# Side-chain replacements in a nanobody against a nucleotidyltransferase domain

The starting design was a 120-residue nanobody (VHH) for which modelling found no reliable position on its target, a polymerase beta nucleotidyltransferase domain-containing protein from the Terrabacteria group.

Target sequence: MKNIETIALEVINEYPIKRAAFFGSAARGDMTATSDIDMLVEFLPDTRGILFFSLQIDLEEAFNRTVDLITFDALQHEAKEQFKKNVRQDVRIIYEREN

Starting nanobody: EVQLVESGGGLVQAGGSLRLSCAASGFSIEDLNAYWYRQAPGKEREWVAAINDDGYALYADSVKGRFTISRDNSKNTVYLQMNSLKPEDTAVYYCNVRNLGPHPDRINYWGQGTQVTVSS

Computed backbone of the complex, before any changes:
Amino acid sequence: MKNIETIALEVINEYPIKRAAFFGSAARGDMTATSDIDMLVEFLPDTRGILFFSLQIDLEEAFNRTVDLITFDALQHEAKEQFKKNVRQDVRIIYEREN
Amino acid sequence: EVQLVESGGGLVQAGGSLRLSCAASGFSIEDLNAYWYRQAPGKEREWVAAINDDGYALYADSVKGRFTISRDNSKNTVYLQMNSLKPEDTAVYYCNVRNLGPHPDRINYWGQGTQVTVSS
């Protein structure tokens, strides 16, 4: 199976990302051939919201799969505690910018 | 009942046009991103076009200048206008809608697809 971490990092390096992670099956390493790729991102401050939409598309083109992209901030504000708990159980950081 | 239904597919000669519709019921598309994908026989599904809640559109290189994605929130429908069709555009076309940024509930709905066949 092609290394999804390498693919993700190639796309992420083109964006003002502070950190990125996989969650769900991508984080656990138990993806199927048809699984969505579940990702969390945090942008640097003052980043335009349109870049979230663009990043999602670029990731989907790079993976040739649907990407379920959410932000760390959205996860923190999530009202459904079980969803929040499930996501946090299986988070694997793949990128974090220094300072 | 939540449904997302594509229509407007069919058989068309190369150089022709089709307009696909993706009608949502049981929920509103107003604050969602919308996407078109396609899958040709024996190939992996590929992204075609996307439009955000503000109407900003993005296209795959293979369809730029030929396809236009649009939305009409008052009709709860997403469209794909396909012009200058080529045999390579032959595929099942799928509509997908998903949440924007911060979301209390995750939305990710797919239609069942509509067949587009372009003959030479």

Residues are numbered sequentially along each chain, not by an antibody scheme, and CDR1 to CDR3 are the nanobody's binding loops. Every structure and binding outcome here is a computed prediction, with no measured affinity behind it. Each variant was made from, and compared with, the running best.

## R to S at position 98

The variant with R to S at position 98 was classed as affinity-reducing in the prediction. The replacement removed a long, positively charged side chain from CDR3. Neither design docked reliably, so no contact could explain the difference, and the starting design remained the running best.

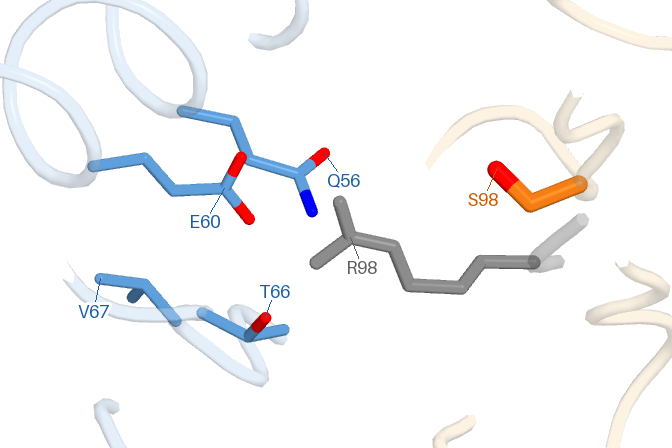
R to S at position 98 near target Q56, E60, T66 and V67, with the old side chain gray, the new one orange and target residues blue. Throughout, dashed lines are the polar contacts of just the one model drawn; the text counts only contacts that most of the models share.

## Y to E at position 56

For Y to E at position 56, predicted binding was higher. The nanobody now took a defined position, with E56 of CDR2 lying against target I50, presumably through the nonpolar stem of the glutamate. With no earlier pose for comparison, the reason for the gain was uncertain. This variant became the running best.

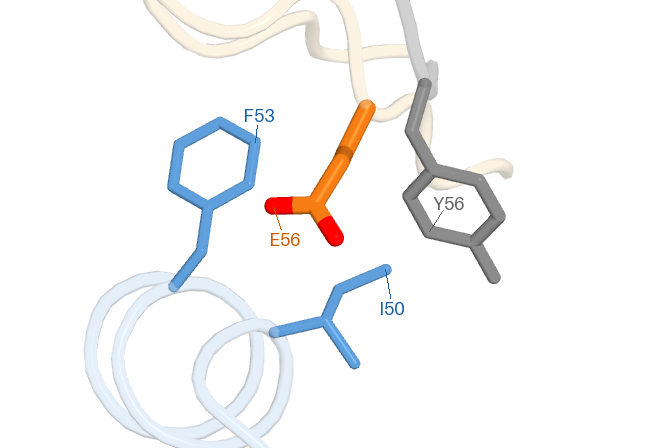
Y to E at position 56, with target I50 and F53.

## L to S at position 58

Versus the running best, the variant with L to S at position 58 was predicted to bind far worse. L58 in CDR2 had rested on target I50, F53 and S54, a largely hydrophobic helical surface. Small, polar serine probably could not cover this patch, and the variant had no dependable pose.

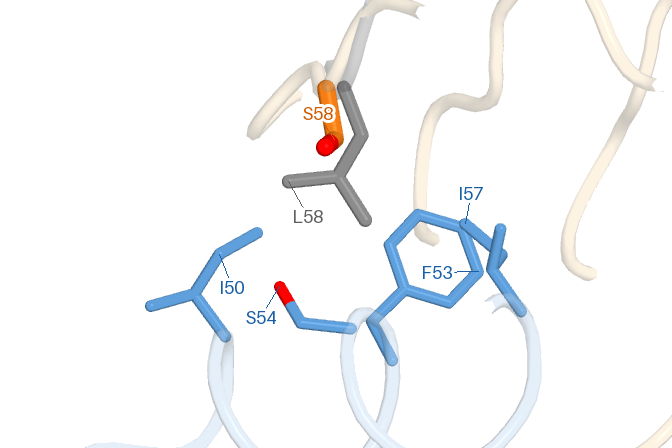
L to S at position 58, with target I50, F53, S54 and I57.

## Y to V at position 35 and I to T at position 51

Bearing Y to V at position 35 and I to T at position 51, the nanobody was predicted to bind with about unchanged strength. In CDR1, V35 kept the tyrosine's packing on target F53 and I57 but lost its hydrogen bond to Q56. In CDR2, I51 had grazed target F53, and T51 grazed both I50 and F53.

Nearby, nanobody N52 moved from target F53 to I50, while L58 left F53 and R98 reached it. Gains and losses may have balanced, and the pair was not kept.

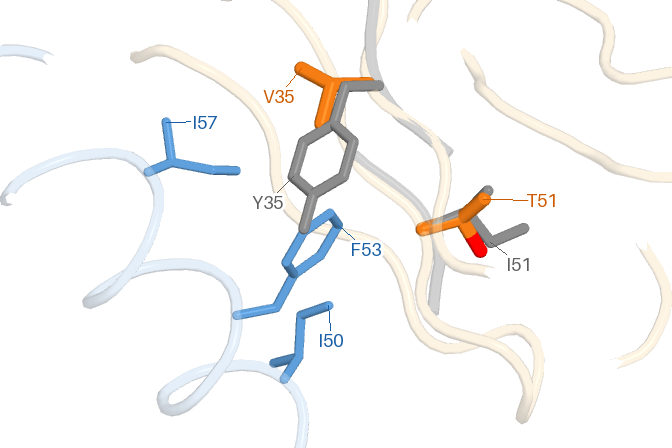
Y to V at position 35 and I to T at position 51, with target I50, F53 and I57 and the old binder laid onto the new pose.

## G to P at position 101 and P to L at position 102

Together, G to P at position 101 and P to L at position 102 greatly weakened predicted binding. In CDR3, G101 had brushed target Q56, D68 and L69, while P102 sat against F23, D68, L69 and I70 on the target's strands. The variant could not be placed with confidence. Moving the rigid proline may have reshaped the loop, but the two effects were not separable.

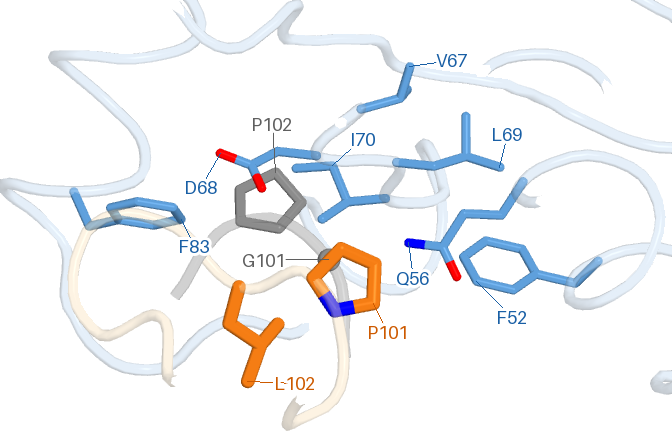
G to P at position 101 and P to L at position 102, with target residues including F52, Q56, D68, L69 and I70.

## A to W at position 50

With A to W at position 50, the target was expected to be held far more weakly. The methyl group of nanobody A50, in CDR2, had lain directly against target F53. Tryptophan's double ring probably did not fit there, and no reliable pose remained.

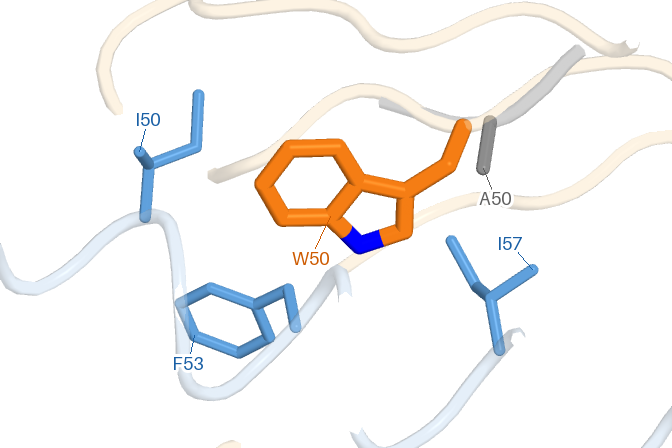
A to W at position 50, with target I50, F53 and I57.

## G to Y at position 101 and R to S at position 106

The variant combining G to Y at position 101 with R to S at position 106 was classed as roughly neutral for predicted affinity. Where glycine had made only glancing contact, Y101 packed against target F52, I70 and A74. Further along CDR3, S106 gave up the arginine's salt bridges to target D36 and D68. New packing may have offset lost charge pairing, and the running best stood.

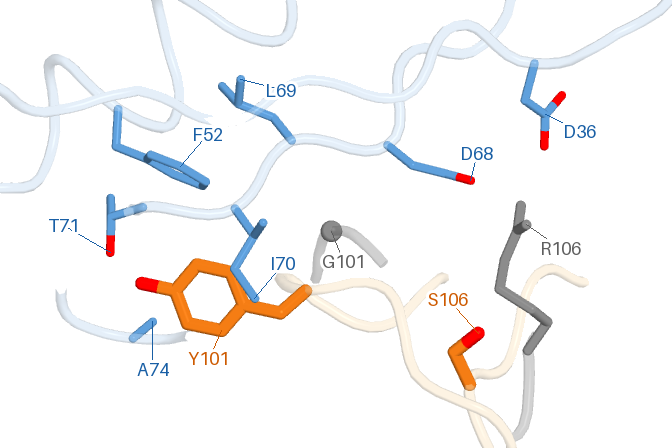
G to Y at position 101 and R to S at position 106, with target residues including D36, F52, D68, I70 and A74.

## D to S at position 105

For D to S at position 105, computed binding was lower. D105 in CDR3 had formed a salt bridge with K80 in a target loop. Uncharged serine could not supply that pairing, which may be why the variant had no settled position.

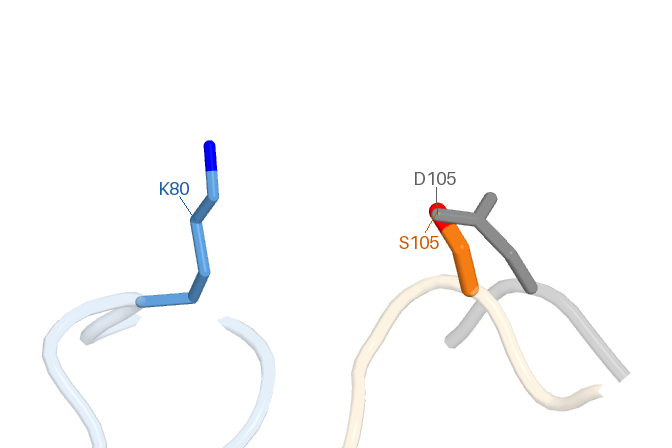
D to S at position 105, with target K80.

## P to A at position 102

Against the running best, the variant with P to A at position 102 was predicted to bind better. A102 lost the proline's contact with target F23 but stayed against D68 and I70, and its backbone now hydrogen-bonded to the backbone of L69. Alanine has the amide hydrogen that proline lacks, which plausibly let CDR3 pair with the edge of the target strand. The replacement was carried forward.

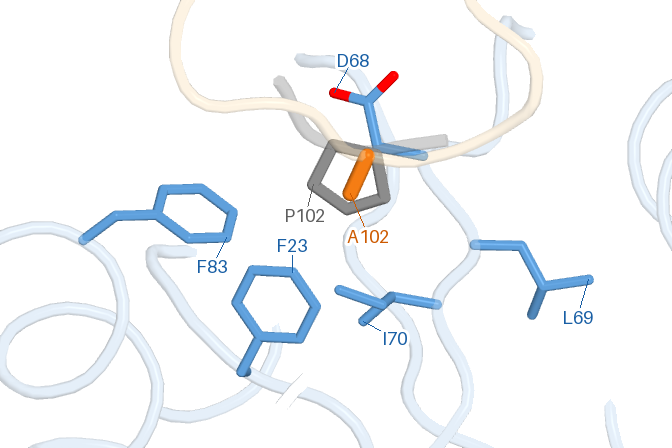
P to A at position 102, with target F23, D68, L69, I70 and F83.

## A to S at position 50 and G to N at position 101

Carrying A to S at position 50 and G to N at position 101, the nanobody bound much less strongly in the model. A50 had packed on target F53, and G101 had skimmed F52, Q56 and L69. The variant did not dock convincingly. Both replacements put polar groups beside hydrophobic residues, and either could have been responsible.

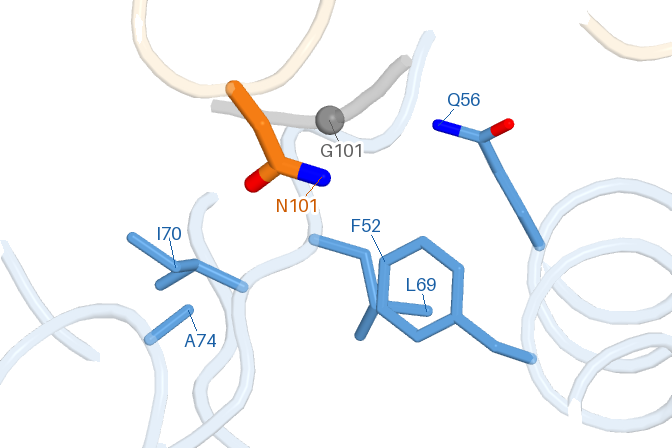
G to N at position 101, with target F52, Q56, L69, I70 and A74 and the variant laid onto the earlier design's pose.

## A to Q at position 50

A to Q at position 50 sharply weakened predicted binding. The alanine's contact with target F53 gave way to an unresolved pose. Glutamine is both longer and more polar, so it probably suited a close fit against an aromatic ring poorly.

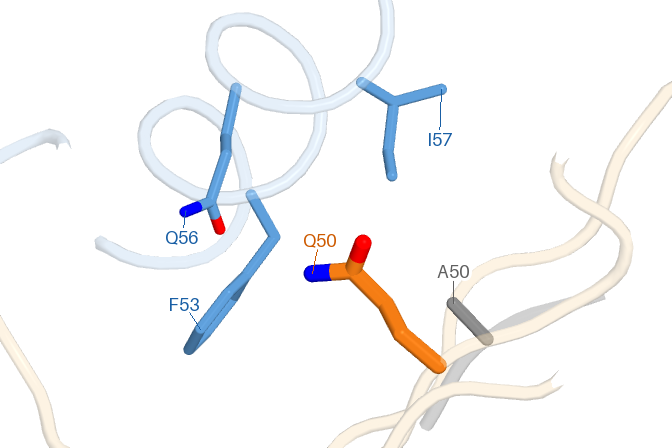
A to Q at position 50, with target F53, Q56 and I57.

## G to P at position 101

With G to P at position 101 alone, the expected hold on the target was far weaker. G101 had only light contact with target F52, Q56 and L69, yet the variant had no trustworthy pose. Since bulky tyrosine had been accommodated here in an earlier pair, proline's constraint on the backbone was a likelier cause than its size.

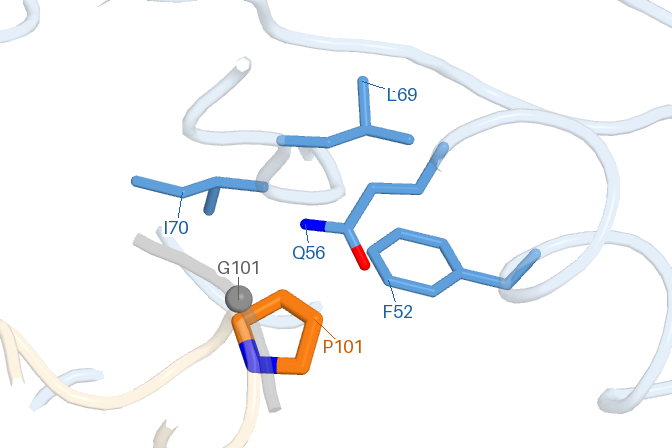
G to P at position 101, with target F52, Q56, L69 and I70.

## A to V at position 50

The prediction classed A to V at position 50 as strongly affinity-reducing. Valine kept the nonpolar character of the alanine that met target F53, but the nanobody no longer docked reliably. Even a small branched side chain appeared to be too much for this space.

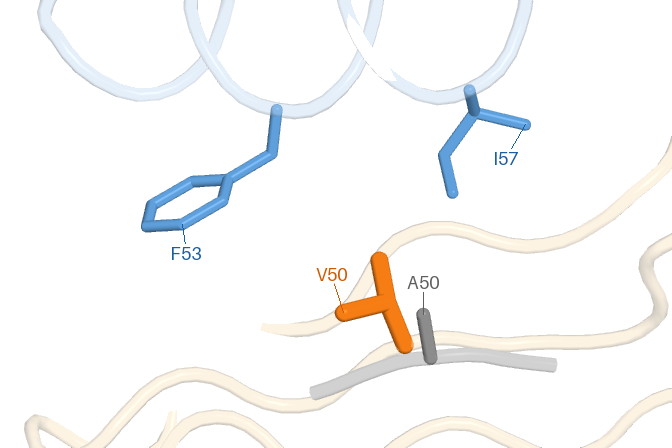
A to V at position 50, with target F53 and I57.

## A to L at position 50 and R to S at position 106

For A to L at position 50 with R to S at position 106, predicted binding was far lower. L50 kept the contact with target F53 and added I57, while S106 lost the salt bridge to D68. Nanobody A102 also lost its backbone bond to target L69, and P104 came away from E78. Leucine may have wedged the surfaces apart, although its share of the loss was not isolated.

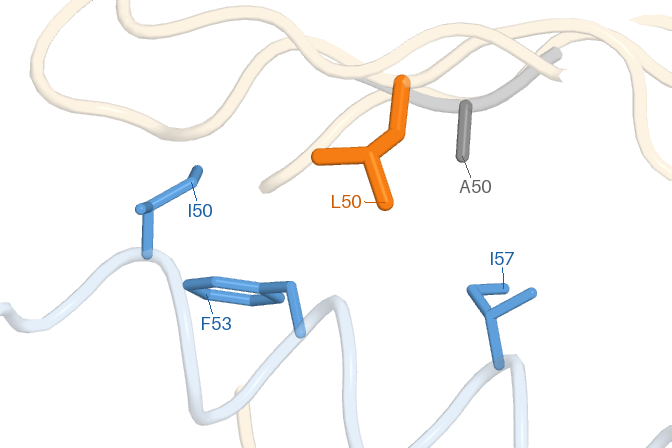
A to L at position 50, with target I50, F53 and I57.

## N to D at position 108

Compared with the running best, the variant with N to D at position 108 was computed to bind better. Neither side chain at this CDR3 position made lasting contact with the target, so the contacts did not explain the gain. The replacement was carried forward.

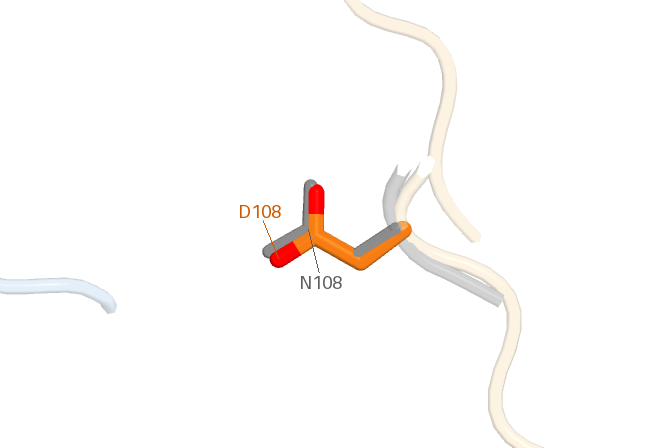
N to D at position 108, with no target residue close enough to be drawn.

## Y to R at position 35 and L to H at position 100

Bearing Y to R at position 35 and L to H at position 100, the nanobody was predicted to bind more strongly. R35 gave up the tyrosine's packing on target F53, kept the I57 contact and Q56 hydrogen bond, and added a salt bridge to E60. In CDR3, H100 settled against target F52, whereas leucine had only grazed F52 and Q56.

Nanobody R98 also gained a salt bridge to target D68 and a hydrogen bond to the V67 backbone. Better charge matching and ring packing may both have helped. The pair entered the running best together.

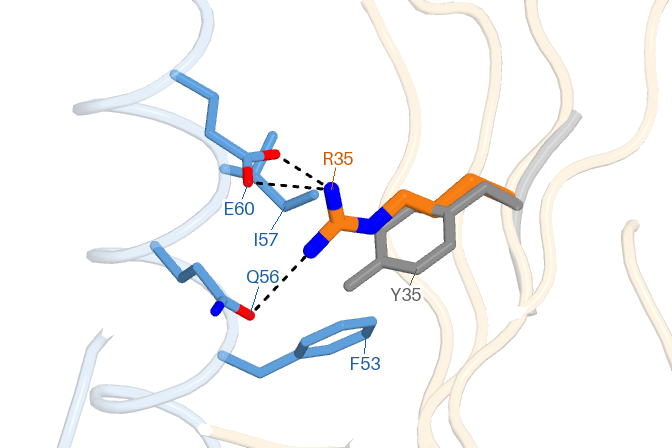
Y to R at position 35, with target F53, Q56, I57 and E60.

## H to G at position 100 and G to P at position 101

H to G at position 100 with G to P at position 101 severely weakened modelled binding. G100 lost the histidine's contact with target F52, which P101 took over. Nanobody R106 gained packing on target D68, but R35 left I57, and A102 lost both its D68 contact and its backbone bond to L69. The pair probably bent CDR3 away from the strand, consistent with the other variants containing P101.

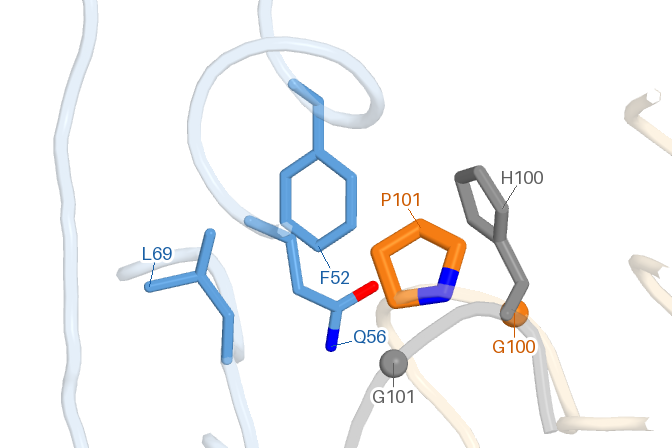
H to G at position 100 and G to P at position 101, with target F52, Q56 and L69.

## R to Y at position 35 and R to E at position 98

With R to Y at position 35 and R to E at position 98, the target was predicted to be held much more weakly. Y35 packed on target F53 and I57 but lacked the arginine's bonds to Q56 and E60. R98 had paired with target E60 and D68 and bonded to the V67 backbone, whereas E98 made no stable contact and was probably repelled by those acids. New packing of nanobody L58 on target I57, and of A102 on F23, did not compensate.

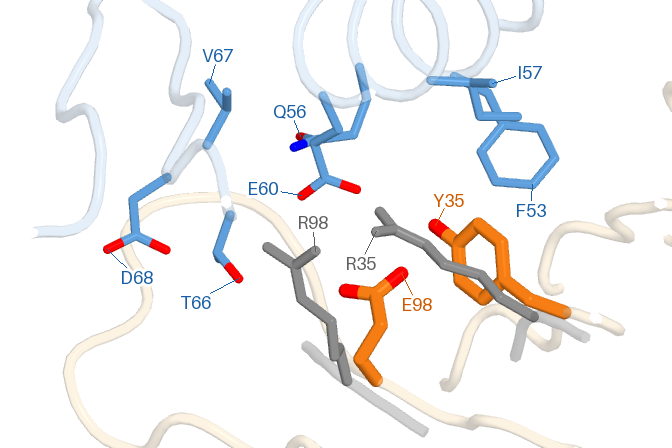
R to Y at position 35 and R to E at position 98, with target residues including Q56, I57, E60, V67 and D68.

## R to A at position 35

The variant with R to A at position 35 was classed as strongly affinity-reducing in the model. A35 touched target F53 but lost the arginine's contacts with Q56, I57 and E60. Nanobody N52 and L58 left target F53, and R98 lost its bond to V67.

CDR2 found other partners: N52 packed on target I50, and E56 bonded to the I50 backbone and formed a salt bridge with R48. This single replacement suggested that R35 helped hold the surrounding interface in place.

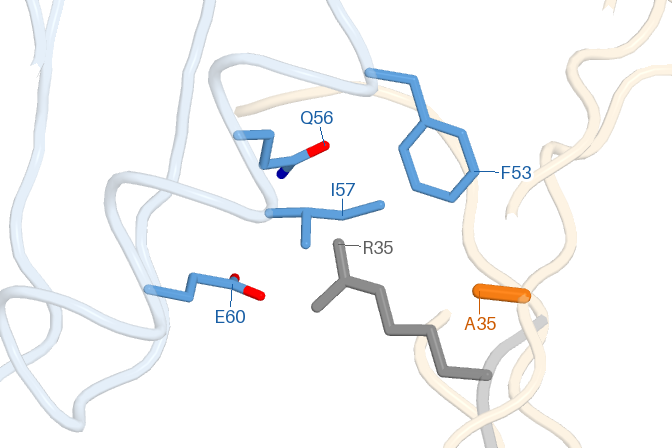
R to A at position 35, with target F53, Q56, I57 and E60.

## The final design

The best design overall carried five replacements: Y to R at position 35, Y to E at position 56, L to H at position 100, P to A at position 102 and N to D at position 108. It was predicted to bind far better than the starting design, with moderate confidence in the modelled interface.

Final nanobody: EVQLVESGGGLVQAGGSLRLSCAASGFSIEDLNARWYRQAPGKEREWVAAINDDGEALYADSVKGRFTISRDNSKNTVYLQMNSLKPEDTAVYYCNVRNHGAHPDRIDYWGQGTQVTVSS

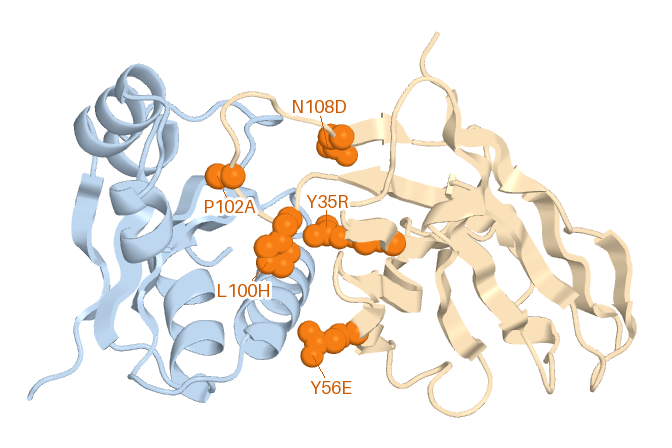
The final complex, with the target pale blue, the nanobody pale orange and side chains that differ from the start as orange spheres.

## What the target wants from a binder

On the target's helical face, the predictions favored close packing around I50, F53 and I57. This called for a small nonpolar alanine at nanobody position 50 and a hydrophobic leucine at 58, supported by N33, N52, E56 and framework W47. Nearby, the ring of nanobody H100 met target F52, though its benefit was never tested alone.

Around that patch, the predictions favored complementary charges: arginines at nanobody positions 35, 98 and 106 facing target E60, D68 and D36, and aspartate at 105 facing K80, where P104 also packed. At the target strand, they favored flexible glycine at 101 and alanine at 102, whose backbone could bond to L69. Aspartate at 108 was preferred for reasons the contacts did not reveal.

The predictions argued against enlarging position 50, placing serine at 58 or proline at 101, and stripping the charged side chains at 35, 98 or 105. Added side-chain packing did not improve predicted binding in the variants that also lost salt bridges or the backbone bond to target L69.